# Minibinder substitutions against a CARDB domain-containing protein

The target was a CARDB domain-containing protein from Pseudomonadota.

Target sequence: MAAGKLGAAVPPAEVDTTVYTVPAETVTTLNISVVNRGVDASVLSVAITTNEVPADEDFIEYGLSIPASGVFERTALVAGPGENIIVQASTGSCSVRIFGFEEVA

Starting binder sequence: MMTEEDLEVMMTFIETMAASGDLDDEQYEELADLFQELYDTQGTEDAEEVFTEVEEVIDEYFDDPDHKAFAKAMIDYMKKLNS

In silico complex, binder last:
């Protein structure tokens, strides 16, 4: 079992970026924090999926505008074995951090 | 037994809540002190009382149901490590 920082990334502008993948036989309870470090608003989408590319039903946030210096947070998310946390931002200025704890499924 | 990484999860959570404005400075400092005490007393009989206090403070300080749910799941995880 592991806890702490599970993943971190700065997604390239308009590129779906996998920030964290839940290990096999693992269930993860996690928090996602995104800060827009840029001077322009950024449009954010977040998905949890076993796919490499999110399907429409995989999104937990879609098209949210985060202002300059703004923060997005989502907590109490539970992801199962093999699920990817995928983030896309319209700008390259968003720092994504995933933290939480992993338990044996 | 909780590791330093486990303590960092708890501290990161309240740091995030303080940054978003869901905790004020006094609430943040109280929870930080309690989390440190929990780590320091782990494996002792004092830990159970500290866990109880932490759970009560979480119920009192968090209004957002998602934040409360994450905090409770996090503490339950830490309890399993301390059993």
């Amino acid at each position: 079992m592991a806890a702490g920082k599970l993943g971190a990334a700065v997604p390239p502008a308009e590129v779906d970026t996998t920030v964290y993948t839940v290990p096999a036989e693992t269930v993860t309870t996690l928090n996602i924090s995104v800060v827009n470090r840029g001077v322009d608003a950024s449009v954010l989408s977040v998905a949890i999926t076993t796919n490499e590319v999110p399907a429409d039903e995989d999104f937990i946030e879609y098209g949210l505008s985060i202002p300059a210096s703004g923060v997005f947070e989502r907590t109490a998310l539970v992801a199962g074995p093999g699920e990817n946390i995928i983030v896309q931002a319209s700008t390259g200025s968003c720092s994504v951090r995933i933290f939480g704890f992993e338990e044996v499924a | 037994m909780m590791t330093e990484e486990d303590l960092e999860v708890m501290m990161t959570f309240i740091e995030t809540m303080a940054a978003s404005g869901d905790l004020d400075d006094e609430q943040y400092e109280e929870l930080a002190d309690l989390f440190q005490e929990l780590y320091d007393t782990q494996g002792t009989e004092d830990a159970e009382e500290v866990f109880t206090e932490v759970e009560e403070v979480i119920d009192e300080y968090f209004d957002d149901p998602d934040h409360k749910a994450f905090a409770k799941a996090m503490i339950d995880y830490m309890k399993k490590l301390n059993s």

Every structure and every gain or loss described here was computed rather than measured.

## Binder helices 1 and 4

Trial 1 made D66F and H67L in helix 4, and predicted binding was weaker. Neither this variant nor the starting design could be placed reliably on the target, so contacts offered no explanation. The starting design remained the reference, the best design so far.

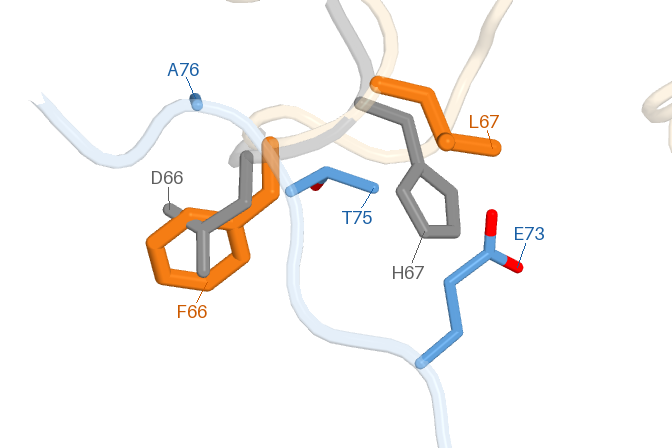
D66F and H67L near target Glu73, Thr75 and Ala76, with old side chains gray, new ones orange and target residues blue. The close-ups each come from a single predicted structure, whose polar contacts are dashed; only those that persist from model to model count as bonds in the text.

Trial 2, V9L and T12M in helix 1, was predicted to strengthen binding greatly. The binder now had a well-defined placement, with Leu9 against target Gly4, Gly100 and Phe101, and Met12 against target Gly4, Lys5, Arg97 and Phe99. Longer nonpolar side chains probably reached this partly aromatic surface better than valine and threonine, and they also favor helices. Neither substitution was tested alone, and the pair became the reference.

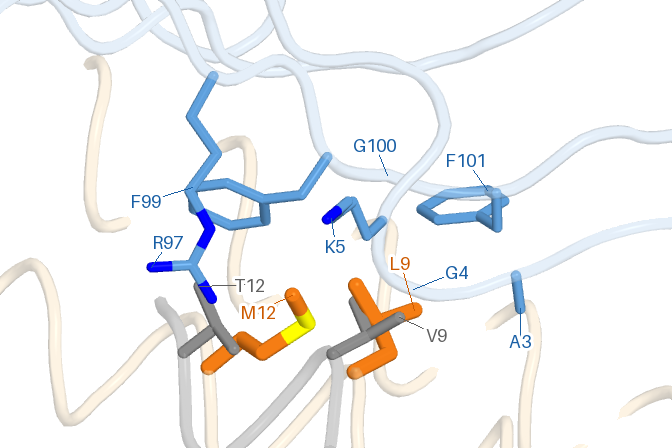
V9L and T12M beside target Gly4, Lys5, Arg97, Phe99, Gly100 and Phe101.

Trial 3 combined L9M with M74H and gave a far poorer predicted binder, which was set aside. Binder Leu9 had rested against target Phe101, which Met74 in helix 4 only grazed, whereas the variant had no dependable placement. A more flexible chain at 9 or a polar ring at 74 may have loosened the packing around that phenylalanine.

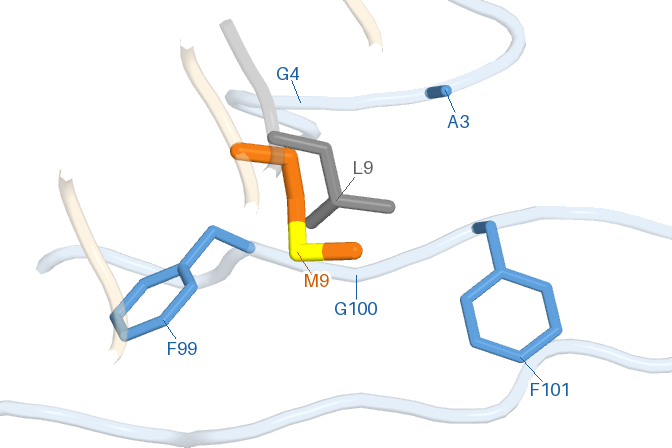
L9M beside target Gly4, Phe99, Gly100 and Phe101.

## Binder position 70 and the target strands

With T16N and F70W in trial 4, predicted binding was much weaker, and the reference stood. Binder Thr16 had met target Phe99, while Phe70 in helix 4 had nestled among target Thr29, Leu30, Asn31, Ala76, Gly100 and Phe101. The variant's placement was uncertain; tryptophan may have been too bulky, or asparagine too polar beside an aromatic ring.

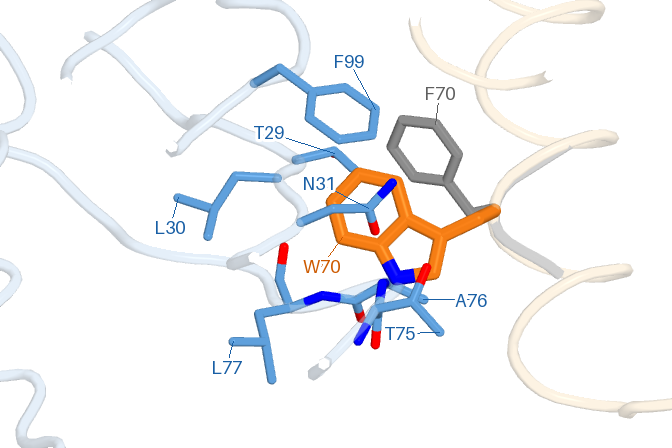
F70W overlaid on the reference pose, near target Thr29, Leu30, Asn31 and Ala76.

Trial 5 introduced D6I, T16L, F70H and A73W, which together were predicted to weaken binding sharply and were dropped. Binder Asp6 and Ala73 had only brushed target Ala3 and Phe101, respectively. Added hydrophobic bulk there and at 16, alongside a more polar ring at 70, left no clear binding arrangement.

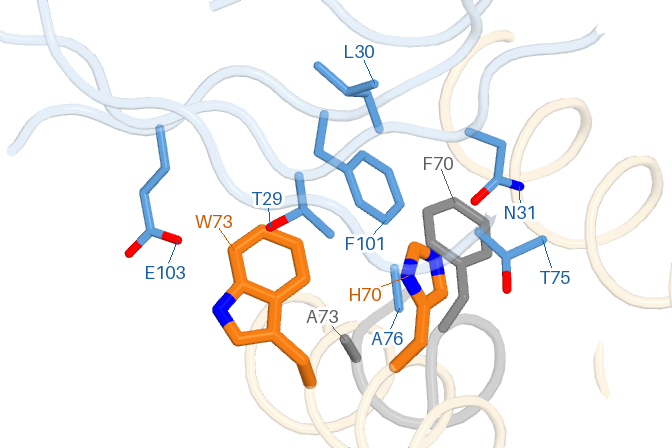
F70H and A73W near target Thr29, Leu30, Asn31, Phe101 and Glu103.

The trial 6 variant, with M12D, F13M, F70H and Y77M, was expected to be a far weaker binder and was discarded. Binder Met12 and Phe13 had both covered target Phe99, and Tyr77 had lain against target Ala3, Phe101 and Glu103. Replacing three aromatic residues and putting a charge at 12 plausibly removed much of that packing, and no reliable complex emerged.

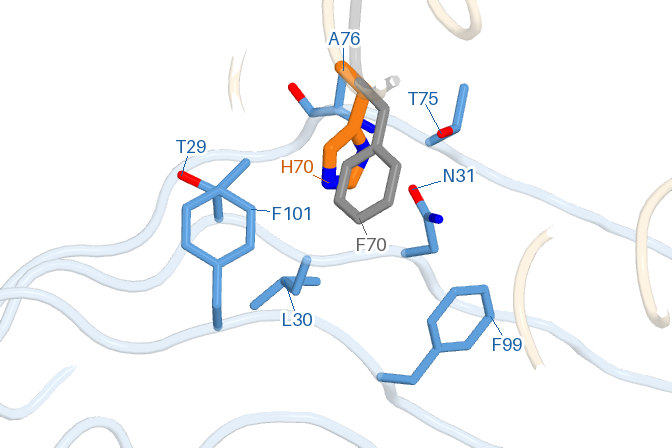
F70H overlaid on the reference pose, beside target Leu30, Ala76, Phe99 and Phe101.

Trial 7 paired M12D with F70T; predicted binding was much weaker, and neither was kept. The variant lacked a settled position. Although target Lys5 and Arg97 might seem to invite aspartate, binder Met12 probably used their long nonpolar stems as a packing surface. Threonine was also unlikely to fill the space left by binder Phe70.

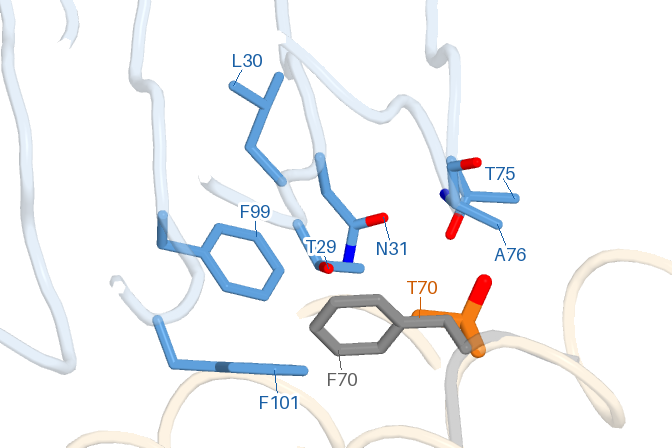
F70T overlaid on the reference pose, near target Thr29, Leu30, Asn31 and Phe101.

L9Y and F70H, in trial 8, produced a much poorer predicted binder, leaving the reference unchanged. Both original side chains had touched target Gly100 and Phe101, but their replacements could not be placed with confidence. Polar groups may have been costly to bury there, or tyrosine too large.

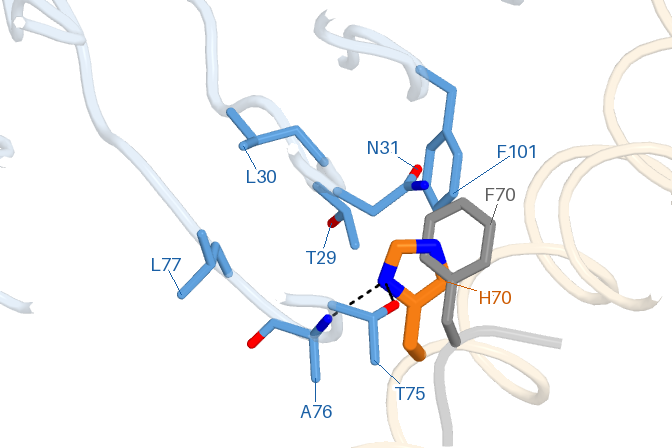
F70H beside target Thr29, Leu30, Asn31, Ala76 and Phe101.

Trial 9 tested L9F, D66V and F70D, a set predicted to weaken binding greatly and not retained. Binder Asp66 had only skimmed target Thr75 and Ala76, so the loss of a defined interface more likely came from the closely packed positions: a carboxylate replaced the ring at 70, and a rigid ring replaced leucine at 9.

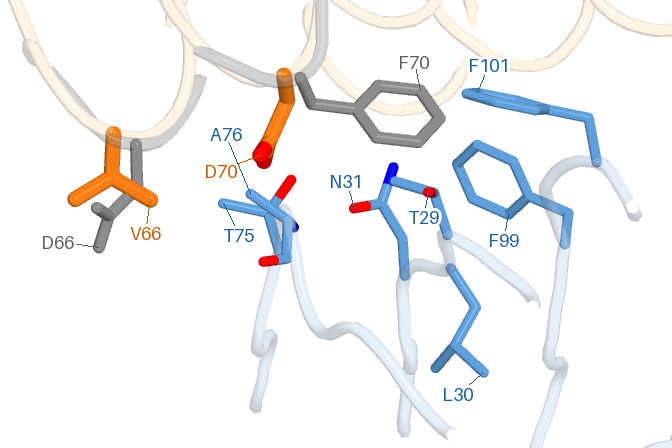
F70D and D66V overlaid on the reference pose, near target Leu30, Thr75, Ala76 and Phe101.

After L9Q, F70I and Y77N in trial 10, predicted binding was far weaker, and the trial 2 design remained the reference. All three original binder residues had contacted target Phe101, and the variant had no trustworthy placement. Two amides probably suited that ring poorly, while isoleucine lacked phenylalanine's flat face.

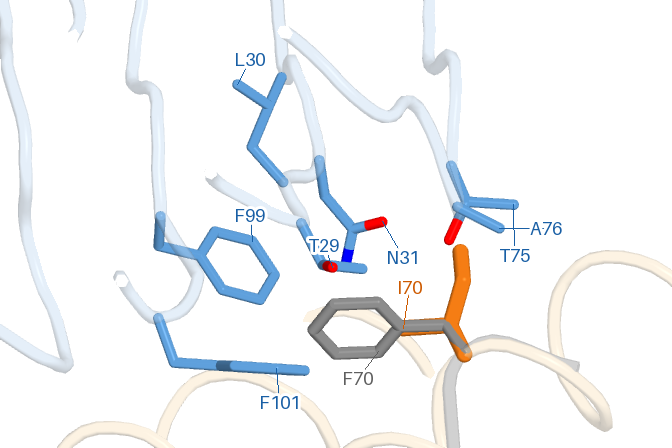
F70I overlaid on the reference pose, beside target Thr29, Leu30, Asn31 and Phe101.

## The ends of helix 1 and the periphery

Trial 11 made E5D and S20T, and predicted binding was stronger. Binder Asp5, like the glutamate before it, only grazed target Ala3 and Gly4. Ser20 had brushed target Glu73, whereas Thr20 sat against target Val71, perhaps through its extra methyl group.

Elsewhere, binder Leu9 gained contact with target Phe99, and binder Thr16 and Met17 with target Glu73. Binder Met12 lost target Gly4, and binder Phe70 lost target Gly100, suggesting a small shift in seating. Both substitutions entered the reference.

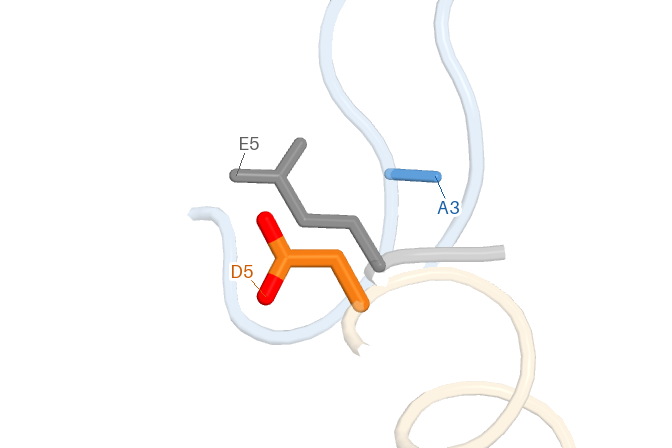
E5D beside target Ala3.

A19L, Y39F and D46E gave a better predicted binder in trial 12 and were carried forward. Binder Leu19 touched target Val71 only lightly, as alanine had. Positions 39 and 46, in helices 2 and 3, had no persistent target contact before or after, so the contacts did not explain the gain.

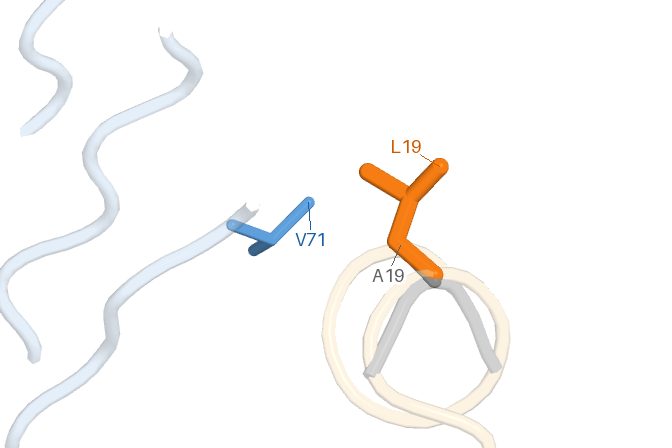
A19L beside target Val71.

Trial 13 combined T20A, D22H, E60R and A69E and was predicted to strengthen binding. In a binder loop, His22 formed a hydrogen bond to target Glu73, where Asp22 had made no lasting contact and might have been repelled. Binder Glu69 leaned on target Ala76, which the shorter alanine had scarcely reached.

Binder Thr20 by then only skimmed target Val71 and Glu73, as did Ala20, and position 60 stayed out of steady contact. The new contacts were plausible contributors, though neither was isolated. All four substitutions joined the reference.

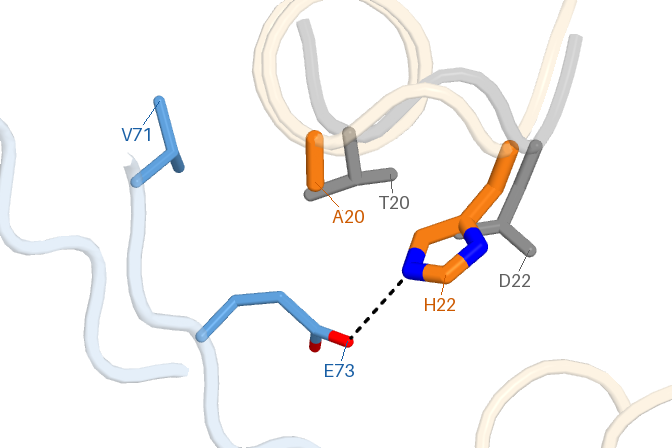
T20A and D22H near target Val71 and Glu73.

With Q42R, F51M and D64K, the trial 14 variant was expected to be a stronger binder and became the reference. Neither the loop positions 42 and 64 nor position 51 in helix 3 held a target contact before or after. However, binder Glu8 gained a hydrogen bond to the backbone of target Lys5, and the backbone of binder Asp66 gained one to target Thr75. The effect may have been indirect, through helix packing or reduced negative charge facing an acidic target.

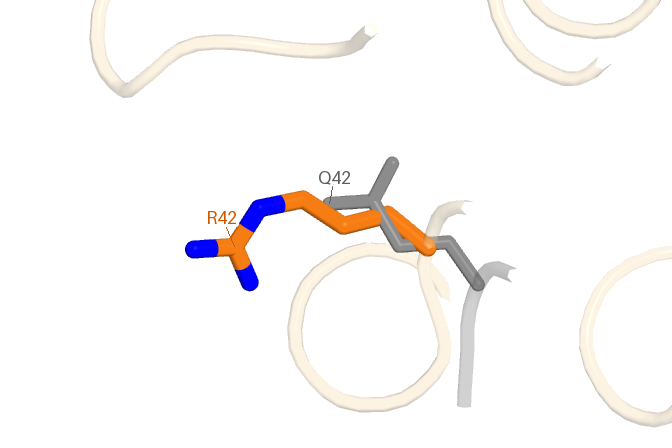
Q42R, with no target residue close enough to be drawn.

## The middle of helix 1

Trial 15, E8W with L9Q, was predicted to weaken binding greatly and was not adopted. Binder Glu8 had hydrogen-bonded to target Lys5, and binder Leu9 had covered target Phe99, Gly100 and Phe101. The variant could not be positioned reliably, perhaps because it gave up that bond and put an amide against aromatic rings.

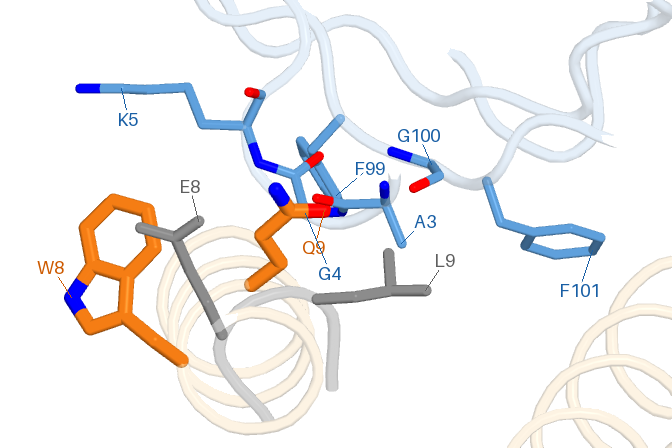
E8W and L9Q overlaid on the reference pose, near target Lys5, Phe99, Gly100 and Phe101.

In trial 16, F13W and E15W yielded a far poorer predicted binder, and the reference held. Binder Trp13 still met target Phe99, but Trp15 lacked Glu15's faint contact with target Arg97. Binder Thr16 and His67 lost their packing against target Glu73, and binder Asp66 exchanged its hydrogen bond to target Thr75 for simple packing. The larger ring at 13 may have pushed neighboring contacts apart.

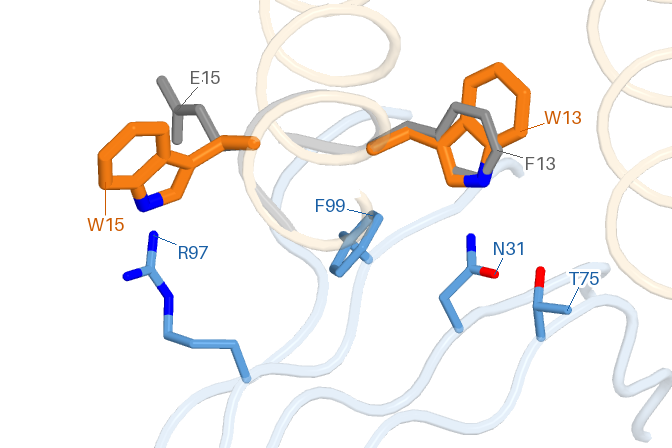
F13W and E15W near target Asn31, Thr75, Arg97 and Phe99.

## The whole interface

The best design came from trial 14 and was a far better predicted binder than the start, with a confidently modelled interface.

Final binder sequence: MMTEDDLELMMMFIETMALAGHLDDEQYEELADLFQELFDTRGTEEAEEVMTEVEEVIDRYFDKPDHKEFAKAMIDYMKKLNS

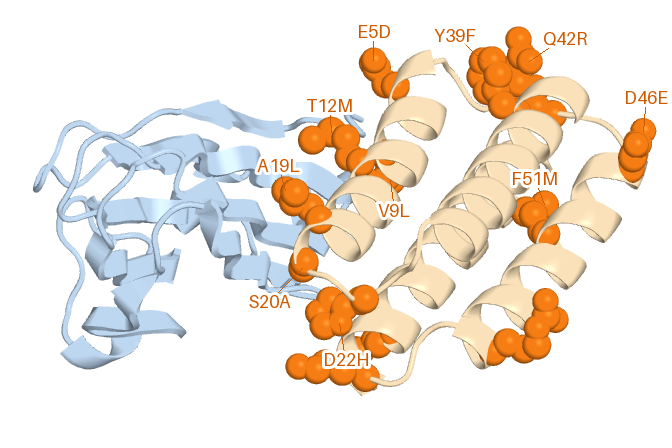
The final complex, with the target pale blue, the binder pale orange and side chains that differ from the start as orange spheres.

The predictions favored a nonpolar face on helices 1 and 4 covering target Phe99 and Phe101. On the binder, this meant leucine at 9, methionine at 12, phenylalanine at 13 and 70, and tyrosine at 77, with Phe70 also reaching the target strand from Thr29 to Asn31.

Around that core, binder Thr16, Met17 and a hydrogen-bonding His67 met target Glu73, although the His22 bond was not among the final contacts. Binder Glu8 and the Asp66 backbone supplied further hydrogen bonds, Glu69 rested on target Ala76, and binder Lys80 formed a salt bridge with target Glu103.

The predictions disfavored every variant that replaced binder Leu9 or Phe70, put aspartate at 12, or added tryptophan in or beside the interface. Those substitutions always came with others, so their individual costs remained uncertain. Once the core was in place, stronger predicted binding came from keeping it intact and changing the rim and positions beyond it.